# Binding a loop-rich patch on a bacterial thioesterase

The surface this binder covers is made mostly of loops, with a methionine and two neighbouring phenylalanines set among polar side chains and accessible backbone. It belongs to a thioesterase superfamily protein from Peribacillus asahii, and the binder is a helical minibinder of 79 residues. All structures and outcomes here are computed predictions, and none comes from an assay.

Target sequence: MDQHIIDIHIRMSETNASGHVSNTSYYIYLDDARSQFFHAVGFGSKEQNMSFVLASCYCDFLQEVFFGQTLQIETTVSKIGTKSYTLQHQMIDRATRSLVAKAQSVVVCFNHQNKQSVAIPDALYEGLKRYESNNQFINPST

Starting binder: QELEDQFLKILKNAVKYHTRKNKKLRKKFLKLFKKRDDSESIEEFLKEVLDKFKEFGDDAKEFIKVLKEFRDEFKELFQ

Modelled complex:
Amino acid sequence: MDQHIIDIHIRMSETNASGHVSNTSYYIYLDDARSQFFHAVGFGSKEQNMSFVLASCYCDFLQEVFFGQTLQIETTVSKIGTKSYTLQHQMIDRATRSLVAKAQSVVVCFNHQNKQSVAIPDALYEGLKRYESNNQFINPST
Amino acid sequence: QELEDQFLKILKNAVKYHTRKNKKLRKKFLKLFKKRDDSESIEEFLKEVLDKFKEFGDDAKEFIKVLKEFRDEFKELFQ
Repeated sequence: MDQHIIDIHIRMSETNASGHVSNTSYYIYLDDARSQFFHAVGFGSKEQNMSFVLASCYCDFLQEVFFGQTLQIETTVSKIGTKSYTLQHQMIDRATRSLVAKAQSVVVCFNHQNKQSVAIPDALYEGLKRYESNNQFINPST
Repeated sequence: QELEDQFLKILKNAVKYHTRKNKKLRKKFLKLFKKRDDSESIEEFLKEVLDKFKEFGDDAKEFIKVLKEFRDEFKELFQ
């Protein structure tokens, strides 16, 4: 299993009046992590006539984060369906290794010309498989 | 006024985090922070802190880096 990790350095504009990172900023970081992950699996070429649609994203906020911290966001694939896949994100304080947030993204492959969801292409499937993990969020119905 | 207080709170919280392993460094900063009054600009305060903490060596390296980054981002907001 390959690892996809990005670093996020916390800036002044991302904090709120309470002096820590706002909850909305976490979703901006997750968007960055997804975007970089898409490029890592070989998706985002101008020659592709397909795009990704974010069907859902949720985030559990576990610890406050402050100016000047560096976070690492690890992205893994927890499920590969026919037309969709699920990403797990762990947001970790790089200095302490503490888990500061965890999140999940459900992504659908979509063709903008005919406005329909489409099956995951073989090349993308192989790219997703490199990051597939059995360590996923436990659903309540396990 | 309220904006300046927000920046001071961002700074205070950041320093508390970045000095988590050095209680002496944290205590010394917080003492200076408590003594600051509104007649001293945030920029003047940061210069005083940076000068005073230059001698703390490698244990203060991350703390000093964060102070410099805060200073630079604060300056950009007012230029």

Binder helix 1 runs along target T15 to G19 and reaches target F66 to Q69. Helix 4 meets target H9 and R11, and both helices touch target M12 and F67.

Below, target residues are always marked as such, and all others are the binder's. Each design is made from and compared with the incumbent, the best design so far.

## The helix faces around target F66 and F67

The A14E, R20P, E62D design is predicted to bind better than the starting binder: agree or disagree? Disagree; it is predicted to bind far worse. Originally A14 rests against target F67 and R20 against target T96, while E62 has no lasting contact. The mutant has no reliable modelled position. A charge crowded against a phenyl ring is a plausible cause, but the proline could also contribute.

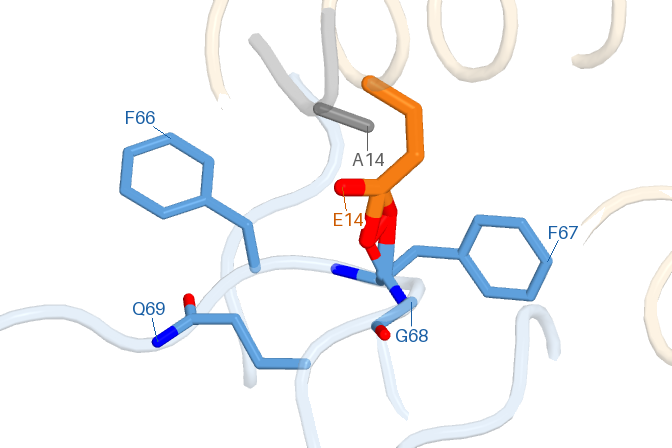
A14E beside target F66, F67, G68 and Q69, with the old side chain gray, the new one orange and target residues blue. The close-ups each come from a single predicted structure, whose polar contacts are dashed; some don't hold up in repeat predictions, and the text doesn't count them.

Is the design with N13A, Y17N, E69Y and E73S predicted to improve on the incumbent? No, it is a large step backward. All the replaced residues make hydrogen bonds: N13 to the backbone of target S18 and G19, Y17 to target D93, E69 to target H9, and E73 to the backbone of target M12. E73 also forms a salt bridge with target R11. No dependable complex emerges, and the individual losses cannot be separated.

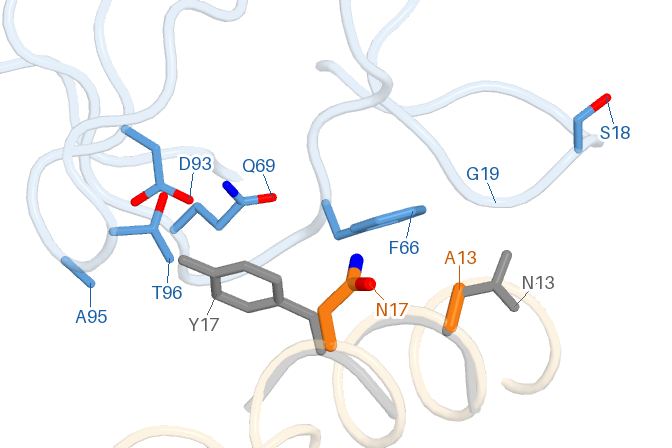
Y17N and N13A, laid onto the earlier design's pose, near target S18, G19, F66, Q69 and D93.

If we make A14L, do we lose affinity? Yes, predicted affinity falls steeply. The methyl group of A14 lies against target F67, and with leucine there the binder cannot be placed with confidence. Since leucine is also hydrophobic, the likely problem is lack of room.

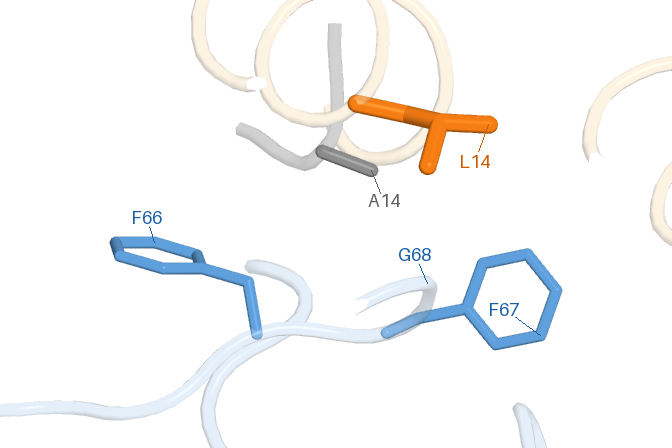
A14L beside target F66, F67 and G68.

K9V, N13Y and E73M together make a better binder: true or false? False; modelled binding is much worse. In the incumbent, K9 touches target S18, while N13 and E73 hydrogen-bond to the target backbone. The new contacts are uncertain. Methionine cannot replace the polar interactions of glutamate, and tyrosine may fit poorly against the loop, but neither is tested alone.

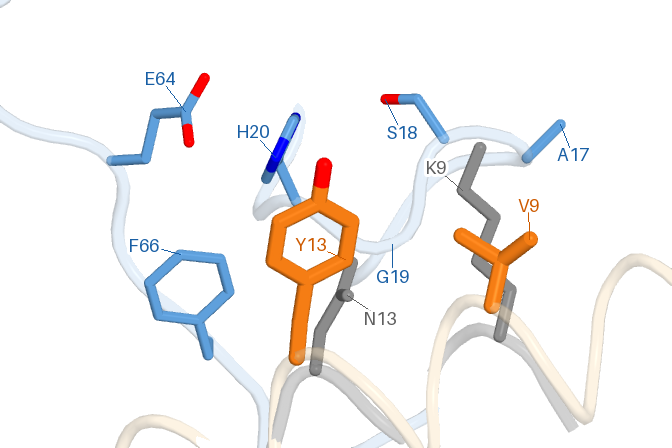
N13Y and K9V near target A17, S18, G19, H20 and F66.

Would you expect F70I to be an improvement? No, the prediction is a major setback. F70 lies against both target M12 and F67, and the isoleucine design finds no convincing placement. A broad aromatic ring probably bridges these side chains in a way that a shorter, branched one cannot.

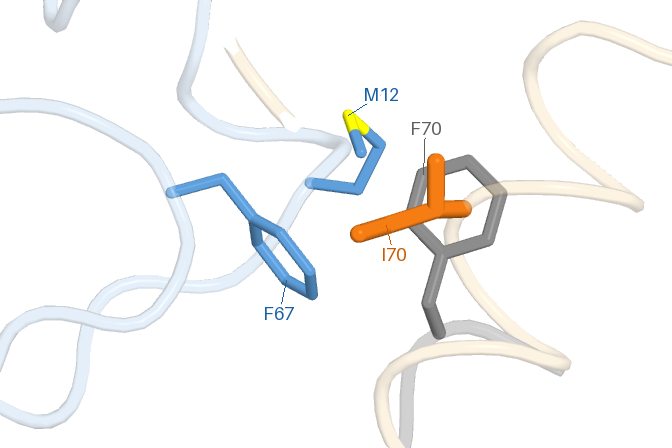
F70I with target M12 and F67.

## Contacts near target T15, G19 and F67

Do I10V, K12E, F63L and L67I cost affinity? No, predicted affinity is about the same, and the starting binder remains the incumbent. V10 keeps the contacts of I10 with target T15 and F67 and adds target G19, while Y17 gains packing against target D93. Positions 12, 63 and 67 stay largely clear of the target before and after.

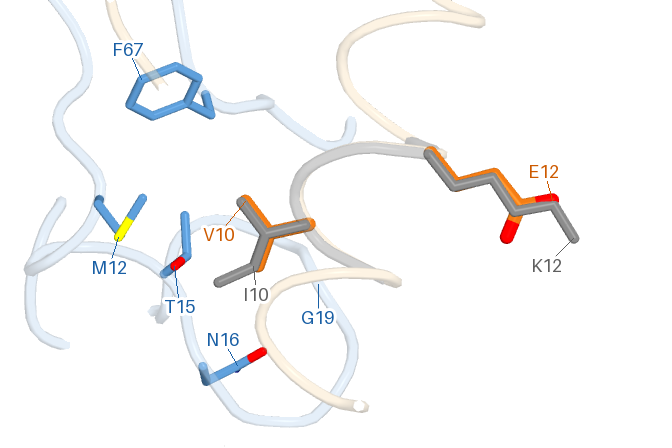
I10V and K12E, with target M12, T15, N16, G19 and F67.

I10V alone gives a better binder: agree or disagree? Agree; it is predicted to bind better and becomes the incumbent. V10 still touches target T15 but exchanges target F67 for target G19, and N13 loses its hydrogen bond to target S18. The smaller side chain may sit more comfortably against this loop. The accompanying mutations in the previous design apparently offset that benefit.

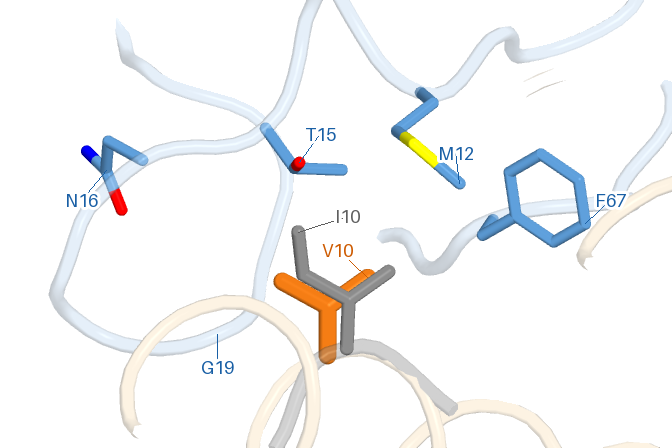
I10V among target M12, T15, N16, G19 and F67.

Is V66I predicted to improve on this incumbent? No, it is roughly equal and is not kept. Both side chains rest on target F67, so the extra carbon brings no new partner. E69 also loses its hydrogen bond to target H9, with no clear net cost.

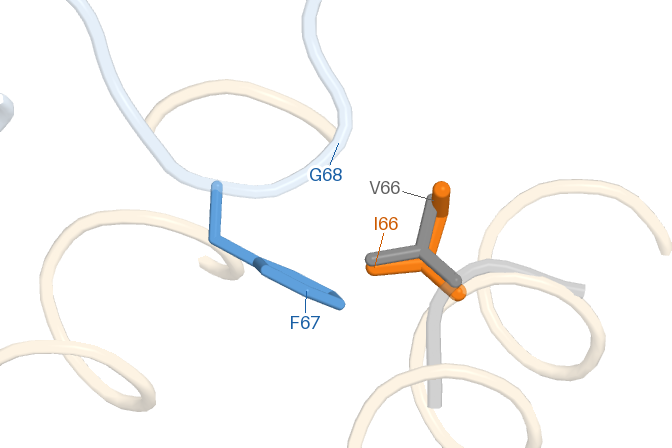
V66I beside target F67 and G68.

If we make N13K, D59E and Q79N, do we lose affinity? No, we gain it in the prediction, and all three carry forward. N13 bonds to the backbone of target G19 and touches target F66. K13 instead bonds to the backbone of target S18 and lies along target G19 and F66. A long hydrocarbon stem with a donor at its tip seems suited to this spot. Positions 59 and 79 make no persistent contact, so lysine is the likeliest contributor, though it is not isolated.

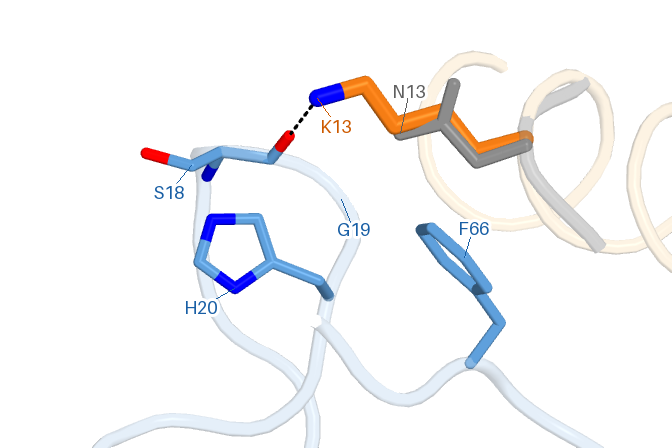
N13K near target S18, G19, H20 and F66.

## Around target H9 and M12

E69S makes a better binder than the incumbent: agree or disagree? Disagree; computed binding is worse. S69 still touches target F67 but lacks the hydrogen bond that E69 makes to target H9, presumably because it is too short. New packing of K13 on target S18 and a salt bridge from E76 to target R11 do not appear to compensate.

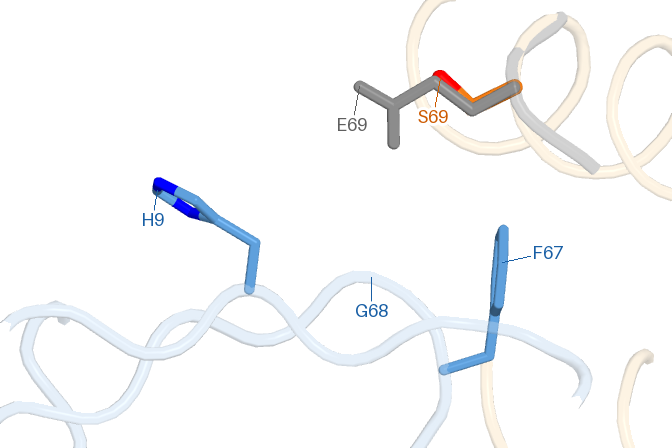
E69S with target H9, F67 and G68.

Does F74Y come out as an improvement? No, predicted binding is about level, and F74 stays. The phenylalanine only grazes target M12, whereas tyrosine settles against it. A fuller contact does not necessarily make a better design.

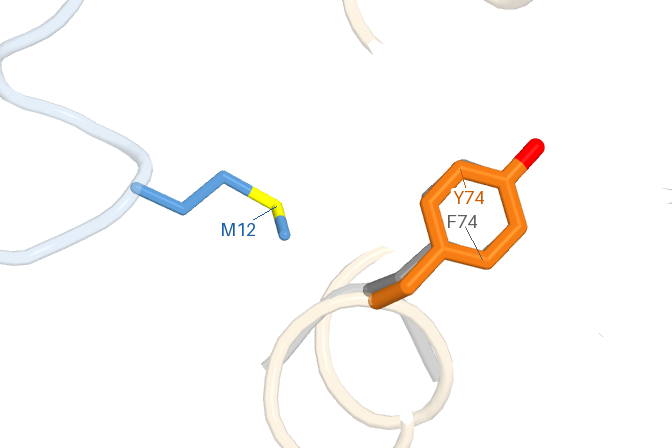
F74Y beside target M12.

Does affinity suffer with F7M, Y17I, E73N and F74W? Yes, it is predicted to fall sharply. In the incumbent, F7, E73 and, marginally, F74 meet target M12, while Y17 lies against target F66 and Q69 and bonds to target D93. The mutant yields no trustworthy arrangement. Losing the tyrosine's ring and hydroxyl may matter, as may reshaping the surroundings of target M12.

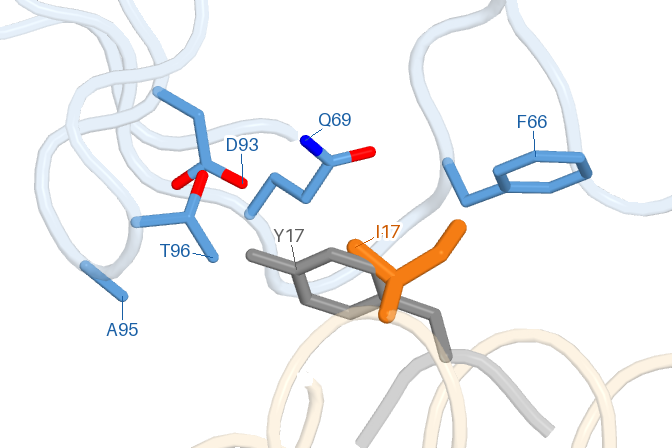
Y17I near target F66, Q69, D93, A95 and T96.

F7K improves binding: true or false? False; the design is predicted to bind worse. Lysine touches target M12 just as phenylalanine does, so the contacts alone do not explain the drop. In this sequence, a flexible charged chain may cover the methionine less well than a ring.

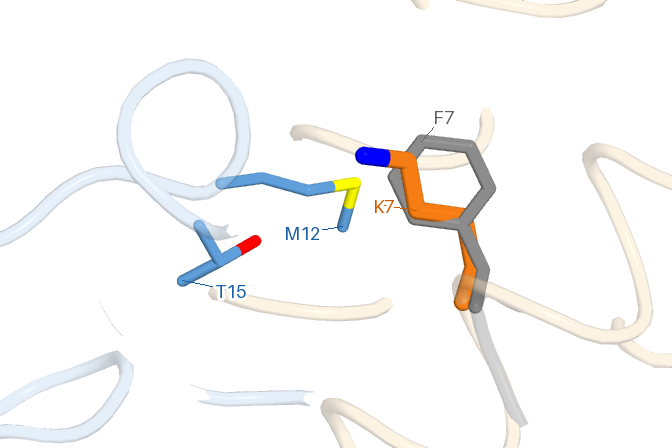
F7K with target M12 and T15.

## From the target S18 loop across to target F67

Are E4D, K9V, D38P and N79Q together predicted to be an improvement? No, the design is roughly equal, and the incumbent stays. K9 rests on target S18, whereas the shorter V9 only brushes target A17, S18 and G19. K13 gains packing against target S18, which may make up the difference. Positions 4, 38 and 79 have no lasting contact with the target in either design.

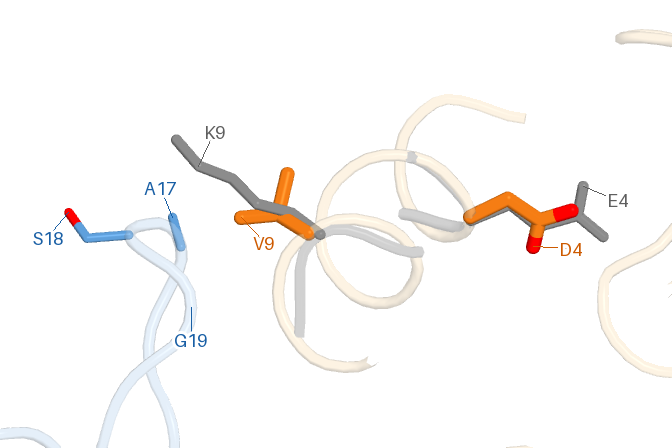
K9V and E4D, with target A17, S18 and G19.

If we make F7L, K13E, F70K and F74Y, do we lose affinity? Yes, predicted affinity falls a long way, and the binder's position on the target is unresolved. Glutamate cannot donate the hydrogen bond that K13 gives to the backbone of target S18, and F70K puts a charge where a ring meets target M12 and F67. Either could be costly. F7L also alters a contact with target M12, while F74Y is neutral on its own.

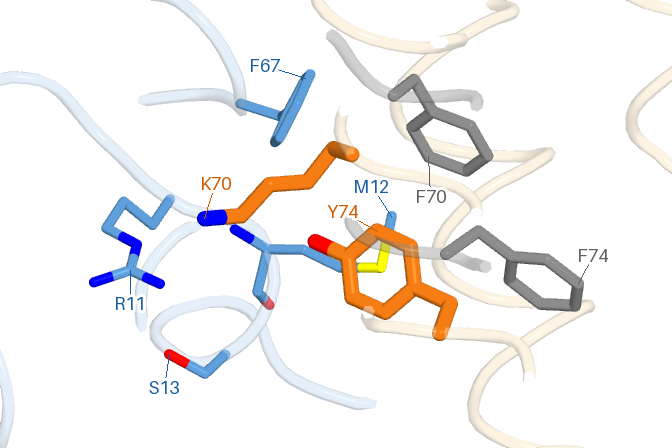
F70K and F74Y, laid onto the earlier design's pose, near target R11, M12, S13 and F67.

Q6E, F7K, K9V and K12Y make a better binder: agree or disagree? Agree; modelled binding is better, and this design becomes the incumbent. Q6 touches target N16 and A17, while E6 keeps only the latter. K7 takes over the contact with target M12, V9 skims the loop where K9 rests on target S18, and K13 gains packing on that serine. Position 12 stays off the target. These contacts do not clearly explain the gain. Since F7K alone is unfavorable, its companions seem either to outweigh it or to change its effect.

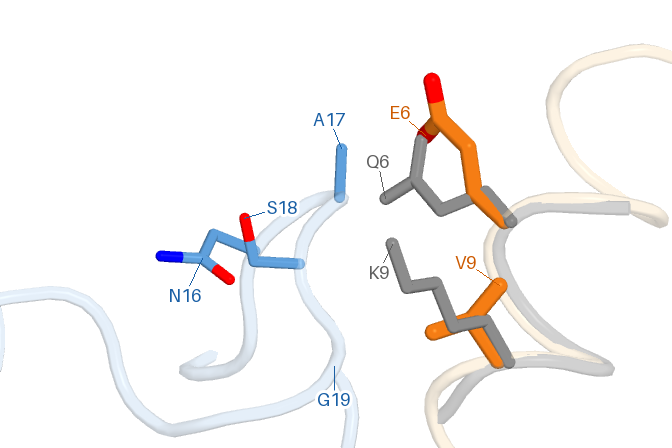
K9V and Q6E near target N16, A17, S18 and G19.

Is the design with K7S, K13N, A14F and F70M expected to improve on the incumbent? No, it is a large predicted step backward. The incumbent has K7 on target M12, K13 along target S18, G19 and F66, A14 on target F67, and F70 across target M12 and F67. The mutant has no reliable placement. Crowding at position 14 and loss of the ring at 70 are likely causes, given A14L and F70I, though this design cannot separate them.

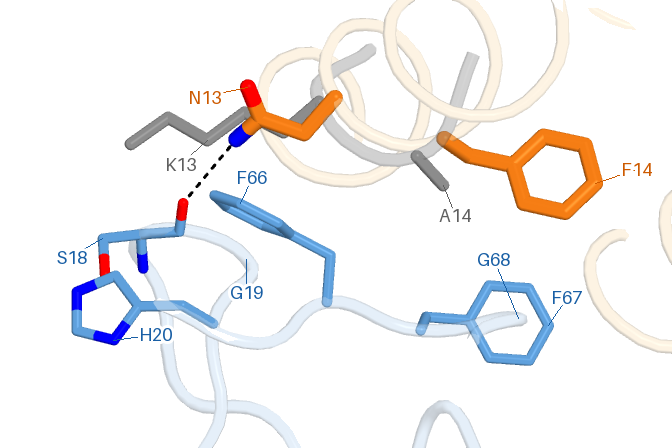
K13N and A14F near target S18, G19, H20, F66, F67 and G68.

Do T19S, K27R and E69S cost affinity? No, predicted affinity is about the same, and the incumbent stays. Positions 19 and 27 do not engage the target steadily before or after. S69 again keeps the contact with target F67 and loses the hydrogen bond to target H9, this time without a clear penalty. The value of that bond apparently depends on the rest of the sequence.

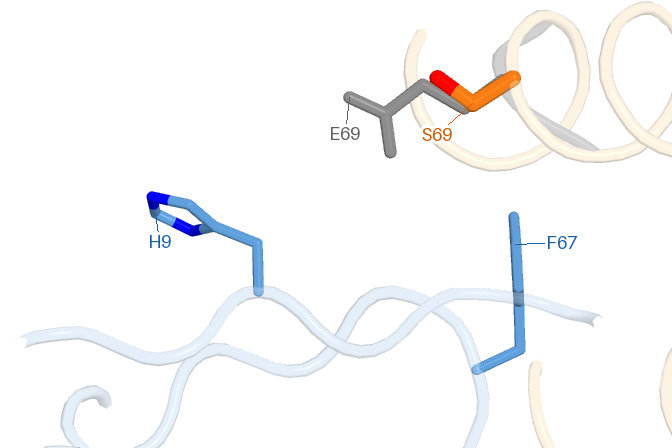
E69S with target H9 and F67.

## The whole interface

The best design carries Q6E, F7K, K9V, I10V, K12Y, N13K, D59E and Q79N. It is predicted to bind far better than the starting binder, and its interface is modelled with confidence.

Final binder: QELEDEKLVVLYKAVKYHTRKNKKLRKKFLKLFKKRDDSESIEEFLKEVLDKFKEFGDEAKEFIKVLKEFRDEFKELFN

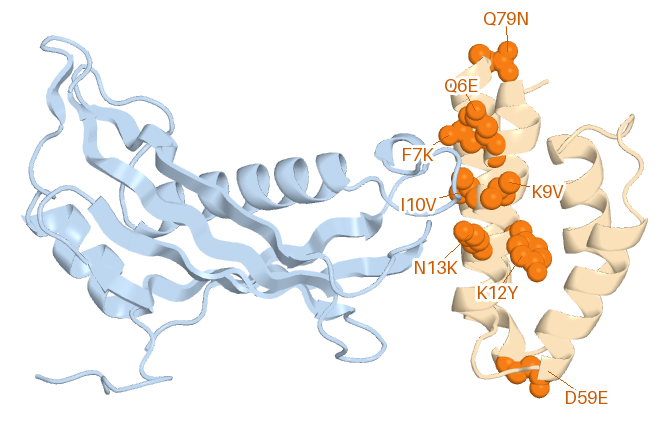
The final complex, with the target pale blue, the binder pale orange and side chains that differ from the start as orange spheres.

The predictions favor a close fit around target M12 and F67. The clearest evidence is for a small alanine at position 14 and an aromatic phenylalanine at 70, since A14L and F70I are each very costly alone. V66 and L77 add hydrophobic contacts, and slightly larger side chains at 66 or 74 bring no clear gain. Along target T15 to G19, the predictions prefer valine to isoleucine at 10, and probably lysine at 13, where it both packs and donates a hydrogen bond to the backbone.

They also favor keeping Y17, with its ring on target F66 and its hydrogen bond to target D93, and E73, against target R11 and M12. Every design replacing either is predicted to be far worse, though always with other mutations present. H18 bonds to the backbone of target F67 but is untested, and the preferences at 7 and 69 seem to depend on context. Above all, the predictions argue against adding bulk at 14, removing the ring at 70, or stripping away several polar contacts at once.